Interviewer: The target is a short subunit dehydrogenase from Hyphomicrobiales: MIKDKVIIITGASSGIGEATAKQLASKGGKVVLGARRIDKLKQISEDIVAAGGQAVYQELDVTNPAHSKAIAALAQESFGRVDAIFLMPASCRHRRFRPLR

The starting nanobody, numbered sequentially along its chain, is: QVQLQESGGGLVQAGGSLRLSCAVSGSSLDFDVVGWYRQAPGKQREFVASIIDDSITRYRDSVKGRFTISRDNAKNTVYLQMNSLKPEDTAVYYCNARDIGLEDLNRKEDYWGQGTQVTVSS

Predicted complex (target, then binder):
């Protein structure tokens, strides 16, 4: 059940990442979008909010530990929790899903 | 034992400034995230500002451009400079510190101060 789950999505500006973010948000998920292209993240977030969903975003370079800490902090500060992390690399054929139990 | 103690609150006229301090004892100031929250009577505690790893800062939209968070590791102290204060900034302000474990994001224990009252009169 996705409703009210807080999901961090890395690579959220990719085609698959964007589609995943919008689908999860449409099901009541609270999405936290991370990628290098902040301008694309802003647009995706605005689209989600305009559709009645909940999204926040932040620049994320996965090689920078401060960015990884910052997006986790954003999720906690915005929505109070983290339920899952979706790892969406630019050319991955299979999504990686990491539920937090 | 880690303790956080806020100071610098008080009564100030709208348009005025205050600088809040949060002194950390019982540990060095090397937490992943330090920040400020506030709670007005009858409202839920809300995020104000945070600093991650001495460099990445984030602010609640309503305080952007007016508030600045900083840290002084030599003094084990976190600051919140509050300028252009408005009556809606009236609240108890709490300092918060925490570490981020990427494998355990929901189970890290936060440390909180006791709060300092900020009152902004019109």
């Amino acid at each position: 059940m996705i409703k009210d789950k807080v999901i961090i999505i890395t690579g959220a500006s990719s085609g698959i990442g964007e589609a995943t973010a919008k689908q999860l948000a449409s099901k009541g998920g609270k999405v936290v979008l991370g990628a290098r292209r902040i301008d694309k993240l802003k647009q995706i977030s605005e689209d989600i909010v305009a559709a009645g969903g909940q999204a926040v975003y932040q620049e994320l370079d996965v090689t920078n530990p401060a960015h990884s800490k910052a997006i986790a902090a954003l999720a906690q500060e915005s929505f109070g929790r983290v339920d899952a992390i979706f790892l969406m690399p630019a050319s991955c054929r299979h999504r990686r899903f990491r539920p937090l139990r | 034992q880690v303790q956080l103690q806020e100071s610098g609150g008080g009564l100030v006229q709208a348009g005025g400034s205050l600088r809040l301090s949060c002194a950390v004892s019982g540990s060095s100031l090397d937490f992943d995230v330090v920040g400020w929250y506030r709670q007005a009577p009858g409202k839920q505690r809300e995020f104000v500002a945070s600093i991650i790893d001495d460099s990445i800062t984030r602010y609640r939209d309503s305080v952007k451009g007016r508030f600045t968070i900083s840290r002084d590791n030599a003094k084990n102290t976190v600051y919140l400079q509050m300028n252009s204060l408005k009556p809606e900034d009236t609240a108890v302000y709490y300092c918060n510190a925490r570490d981020i474990g990427l494998e355990d994001l929901n189970r890290k224990e936060d440390y909180w101060g006791q709060g300092t009252q900020v009152t902004v009169s019109s």

Designer: Every structure and outcome here is a computational prediction, and none has been confirmed by experiment.

Interviewer: The first round swaps S50H and R58F, both in the binder's CDR2. What happens?

Designer: The variant is far inferior to the start by the score. The binder's S50 hydrogen-bonds to the target's E77, while its R58 forms a salt bridge with E77, hydrogen-bonds to the target's Q58 and lies against L74. With the rings in place, no reliable pose emerges. Phenylalanine cannot make those polar bonds, which may matter, but either swap could be responsible.

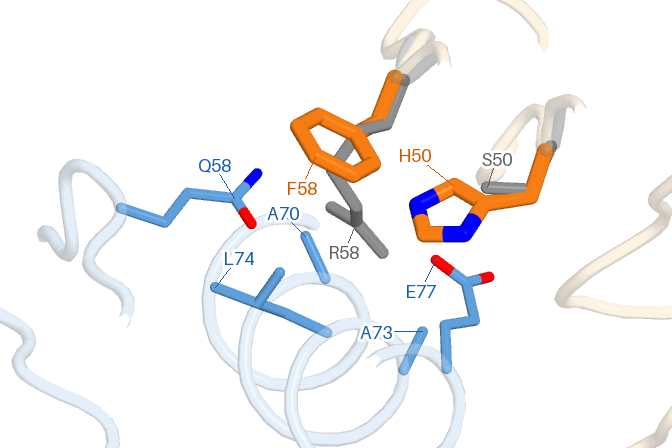
R58F and S50H are laid onto the earlier pose near target Q58, L74 and E77, with old side chains gray, new ones orange and target residues blue. In every panel, a dashed line is a polar contact in that particular model; some don't hold up in repeat predictions, and the text doesn't count them.

Interviewer: What about R58H with R98I and L105I in CDR3?

Designer: It ranks far worse, again with an uncertain placement. In the incumbent, still the starting design, R98 pairs with the target's E77 and hydrogen-bonds to Q76. The binder's L105 nestles against target A72, V82, I85 and L100. Removing both arginines that meet E77 plausibly costs more than reshaping the leucine, though the swaps aren't separated.

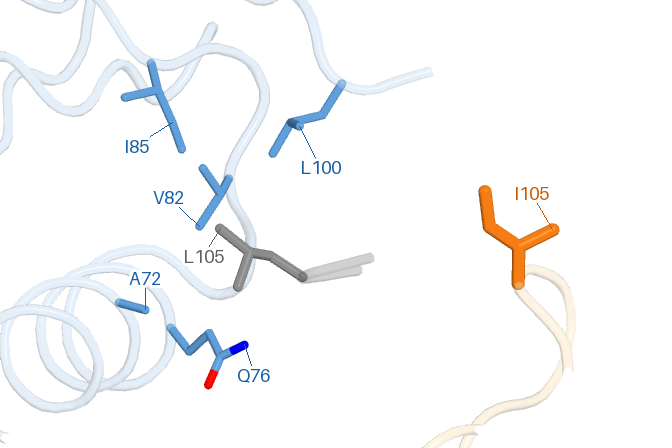
L105I is laid onto the earlier pose beside target A72, Q76, V82, I85 and L100.

Interviewer: And I56F in CDR2, together with R98K?

Designer: Predicted affinity falls. The binder's I56 rests on A66, H67 and A70 of the target helix, whereas phenylalanine keeps only A70. K98 merely grazes Q76 and loses the salt bridge to E77. Lysine retains the charge, but apparently cannot stand in for arginine's broad hydrogen-bonding tip here.

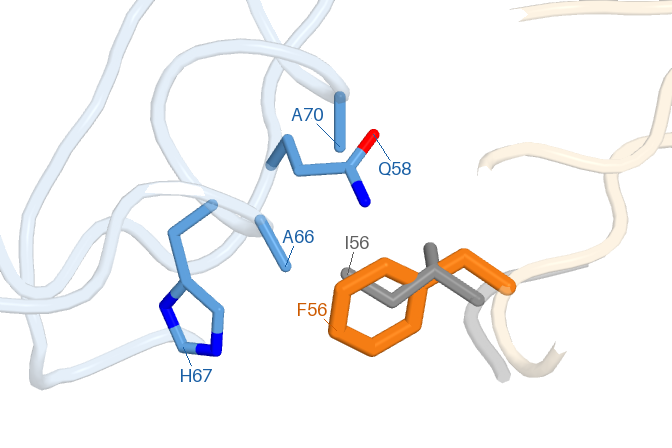
I56F is shown with target Q58, A66, H67 and A70.

Interviewer: Round four combines S50A, R58K and N106D.

Designer: That underperforms badly in silico, with no dependable pose. Alanine lacks the hydroxyl that S50 offers to the target's E77. In CDR3, N106 hydrogen-bonds to the backbone of target V82, and aspartate cannot donate such a bond as an amide can. Either loss, or the altered tip at position 58, could contribute.

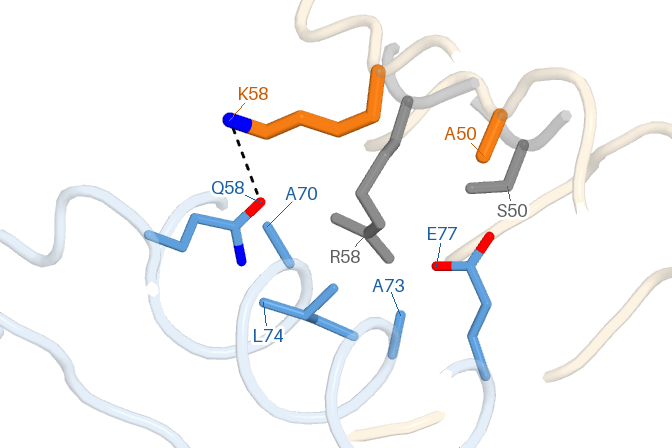
R58K and S50A are shown near target Q58, A70, A73, L74 and E77.

Interviewer: How do D32E in CDR1, S50Y and N106W fare?

Designer: They rank worse than the incumbent. The binder's D32 has a salt bridge with target K69, which the longer glutamate hardly reaches, and W106 finds no lasting partner. Y50 does fit, lying on A73 and E77 and hydrogen-bonding to the L74 backbone, and the binder's framework Y37 gains a bond to E77. But R58 loses its salt bridge to E77 and R98 its bond to Q76, so the new contacts seem a poor trade.

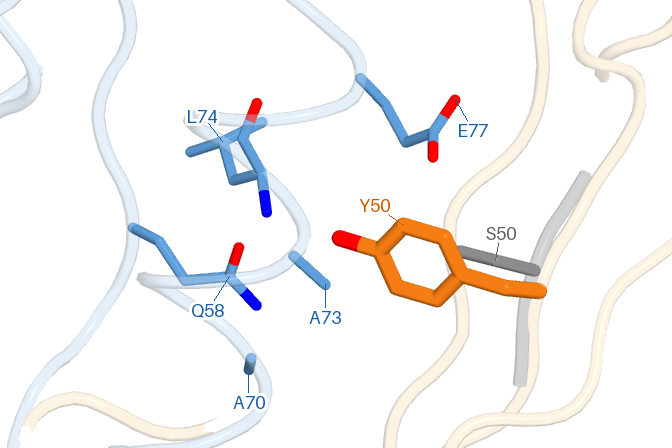
S50Y is shown with target A70, A73, L74 and E77.

Interviewer: What does D32N with R58V do?

Designer: The pair is computed to be very unfavorable, and the binder cannot be placed with confidence. Asparagine removes the charge facing target K69, and valine removes a charge facing E77. Giving up salt bridges at both places is a plausible cause.

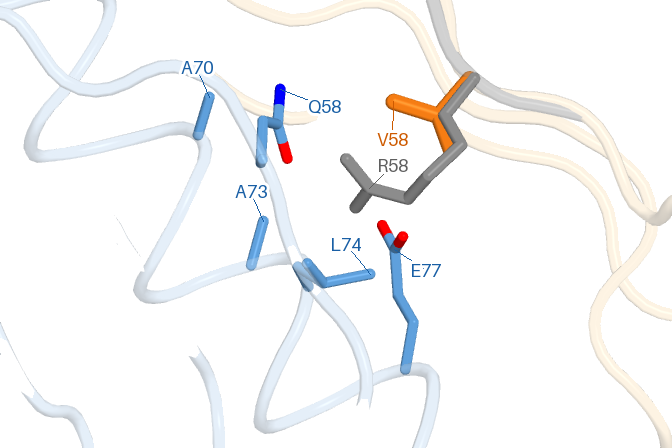
R58V is laid onto the earlier pose near target Q58, L74 and E77.

Interviewer: Round seven is a single swap in CDR3, R107S.

Designer: It outperforms the incumbent in silico and takes its place. R107 has no persistent contact with the target, and serine only brushes Q76. The gain belongs to this swap, but the contacts hardly explain it. Perhaps a small, neutral residue lets the loop settle more easily.

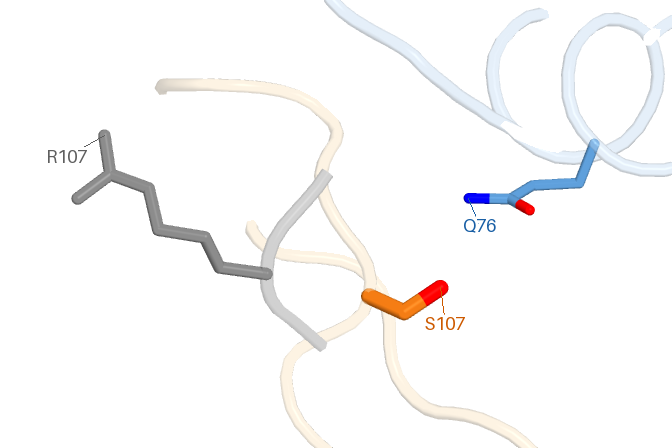
R107S is shown beside target Q76, with the old binder laid onto the new pose.

Interviewer: Building on that, L105F?

Designer: It is level by the score, so leucine stays. In this incumbent, L105 touches the target's I8, A72 and I85. Phenylalanine keeps those and adds I71 and V82. The hydrophobic patch has room for a ring, yet covering more of it brings no predicted benefit.

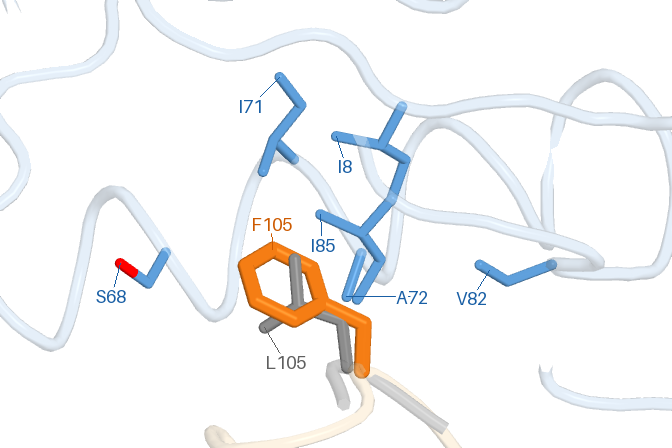
L105F is shown among target I8, I71, A72, V82 and I85.

Interviewer: What comes of R58Y with N106M?

Designer: Predicted affinity falls steeply, and no trustworthy pose remains. The binder's R58 now hydrogen-bonds to the backbone of target A70 as well as engaging Q58, L74 and E77, and a rigid, neutral tyrosine is unlikely to reproduce that. N106 only skims V82 in this incumbent, so I suspect position 58 more, without proof.

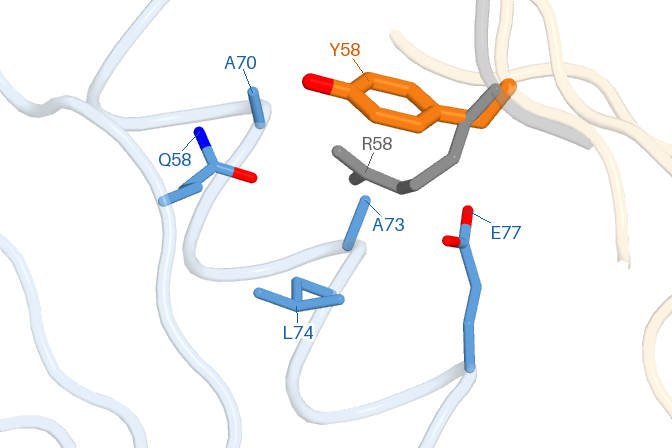
R58Y is laid onto the earlier pose near target Q58, A70, L74 and E77.

Interviewer: Round ten pairs R58K with L102D in CDR3.

Designer: It ranks far worse. Lysine keeps the bonds to the target's Q58, A70 backbone and E77, losing only the packing on L74. L102 lightly touches target S68 and K69, while aspartate makes no sustained contact. Elsewhere, the binder's V33 leaves A73 and its I100 leaves A72, although S107 gains a bond to Q76. Lost packing may be the cost; keeping the salt bridge is evidently not enough.

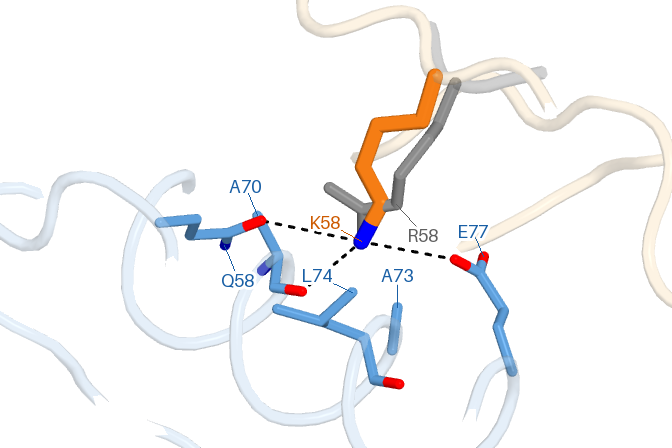
R58K is shown with target Q58, A70, L74 and E77.

Interviewer: And D53F with R58V, both in CDR2?

Designer: That is far inferior by the score, and the binder adopts a different pose. D53 normally lies against the target's A66 and forms a salt bridge with K69. F53 ends up on I85 instead, and V58 on A72, A73 and Q76. The charged pairs probably help fix the binder's orientation, which hydrophobic replacements do less specifically.

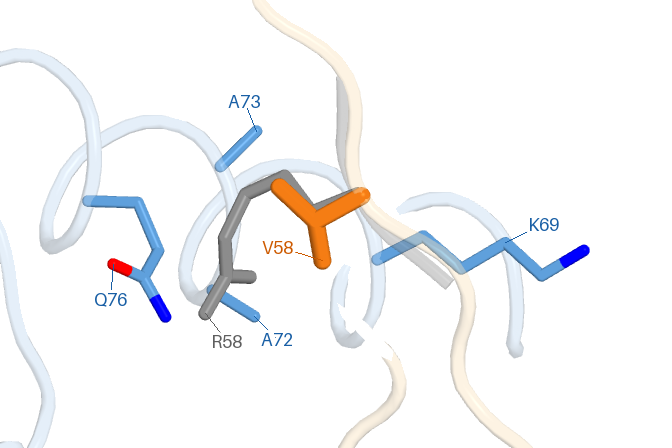
R58V is shown near target K69, A72, A73 and Q76, with the old binder laid onto the new pose.

Interviewer: What does S50K do alone?

Designer: It underperforms by a wide margin in silico and yields no convincing pose. Lysine might look like a natural partner for the target's E77, but serine already hydrogen-bonds there, and the binder's R58 and R98 supply positive charge. A further long cation may disrupt that arrangement. Size alone is an incomplete explanation, since tyrosine could be accommodated.

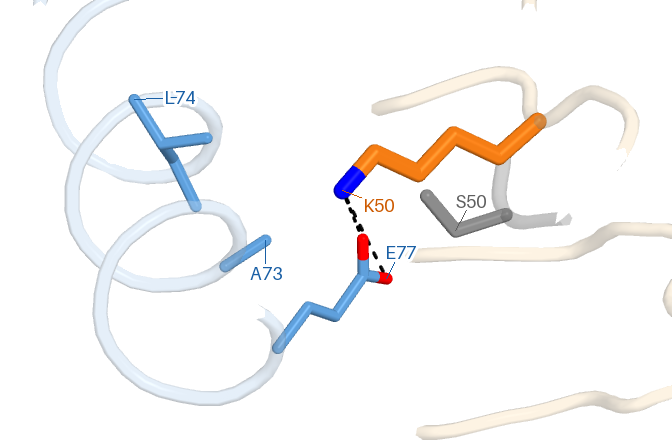
S50K is shown beside target A73, L74 and E77.

Interviewer: Round thirteen makes G101D and L105G in CDR3.

Designer: Predicted affinity rises, and this becomes the incumbent. Position 101 has no stable target contact before or after. Glycine at 105 gives up the packing on target I8, A72 and I85, but its backbone hydrogen-bonds to Q76, as does S107. The binder's V33 and I100 also lose their packing. A more flexible loop may meet Q76 better, though the aspartate could contribute indirectly.

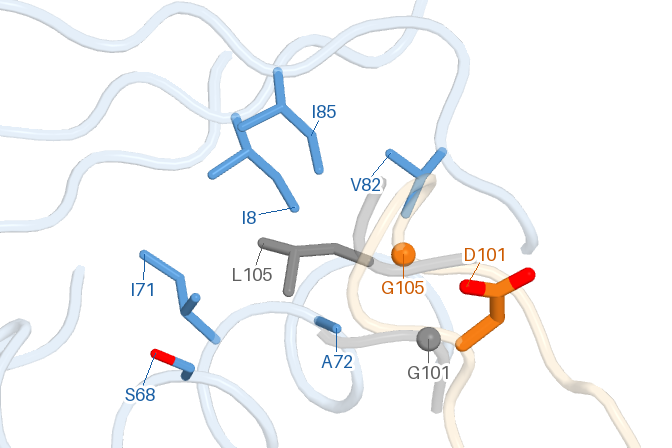
L105G and G101D are shown with target I8, S68, A72, V82 and I85.

Interviewer: What about L29I in CDR1, along with G105L?

Designer: The combination is computed to be unfavorable. Neither residue at 29 engages the target. Leucine at 105 packs against target A72, V82, I85 and L100 and keeps the backbone bond to Q76, but the binder's S107 loses its bond to Q76 and L102 leaves S68. This suggests that filling the patch can displace the rest of the loop, although L29I may play a part.

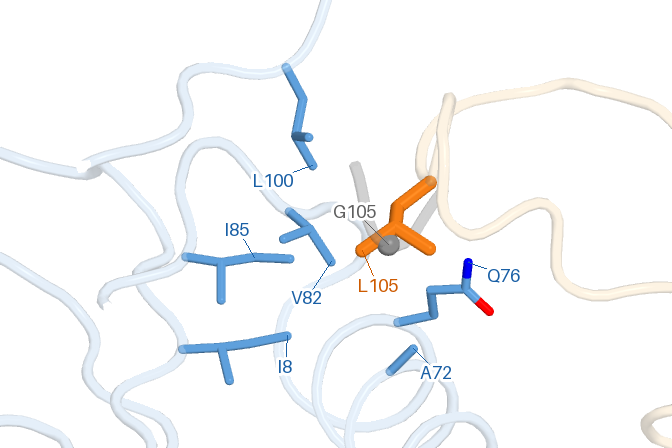
G105L is shown among target A72, Q76, V82, I85 and L100.

Interviewer: How do I52V and R58N in CDR2 compare?

Designer: They are superior by the score, and both carry forward. The smaller valine keeps isoleucine's contacts with target K69 and A70. Asparagine gives up arginine's salt bridge and its contacts with Q58, A70 and L74, and simply hydrogen-bonds to E77. The binder's V33 gains packing on A73 and I56 on A70, while D53 loses its packing on K69. The shorter side chains may seat the helix better together. So arginine is dispensable at 58 in this setting, despite the earlier losses.

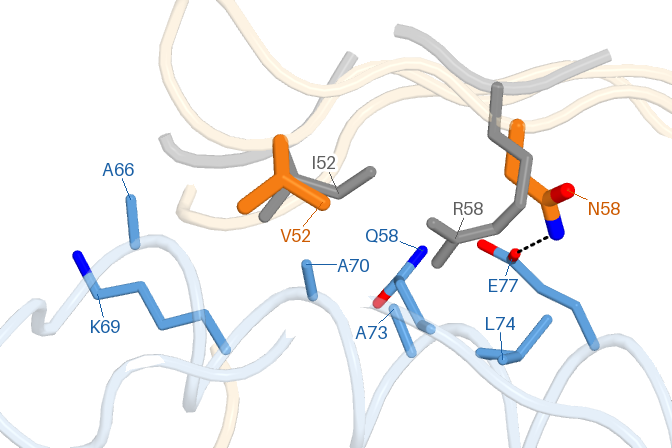
I52V and R58N are shown along target K69, A70, A73, L74 and E77.

Interviewer: Round sixteen brings V34M in CDR1, with D99L and D110E in CDR3.

Designer: The variant ranks better and becomes the incumbent. None of these positions holds a contact with the target, before or after. The only addition is that the binder's R98 now packs against E77. The swaps may adjust how the loops are supported, but the contacts neither establish that nor single one out.

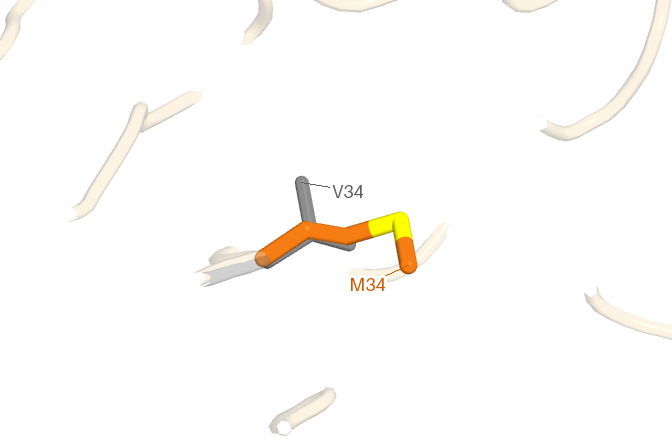
V34M is shown, with no target residue close enough to be drawn.

Interviewer: Which design is best overall?

Designer: That one, carrying V34M, I52V, R58N, D99L, G101D, L105G, R107S and D110E. It ranks far better than the start, and its predicted interface is confident. Its sequence is: QVQLQESGGGLVQAGGSLRLSCAVSGSSLDFDVMGWYRQAPGKQREFVASIVDDSITNYRDSVKGRFTISRDNAKNTVYLQMNSLKPEDTAVYYCNARLIDLEDGNSKEEYWGQGTQVTVSS

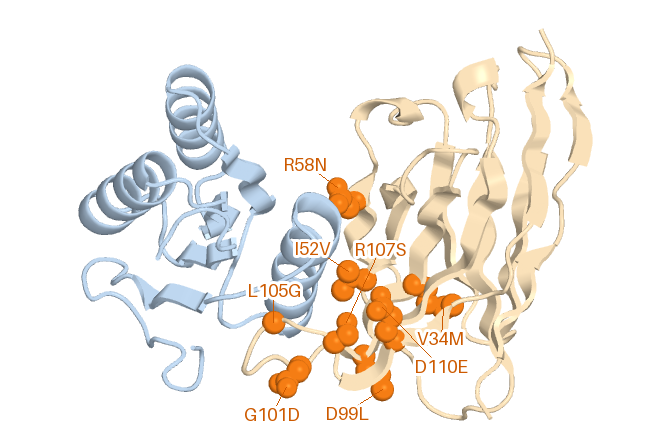
The whole final complex has the target in pale blue, the binder in pale orange and side chains that differ from the start as orange spheres.

Interviewer: What does this target want from a binder?

Designer: The predictions favor a polar grip on the helix spanning target A66 to E77. E77 is met by hydrogen bonds from the binder's S50 and N58, a salt bridge from R98 and packing from framework F47. Target K69 pairs with short acidic side chains, D32 and D53. Between them, aliphatic V33, V52, I56 and L102 cover the helix surface. In CDR3, the G105 backbone and the small S107 join R98 in bonding to target Q76, while the amide of N106 reaches the V82 backbone.

The predictions argue most directly against lysine at 50, and favor serine over arginine at 107. Extra hydrophobic bulk at 105 earns nothing. Variants that strip the charges facing K69, replace R98 or put rings or valine at 58 also rank worse, though those swaps always come with others, so the advice to avoid them is less certain.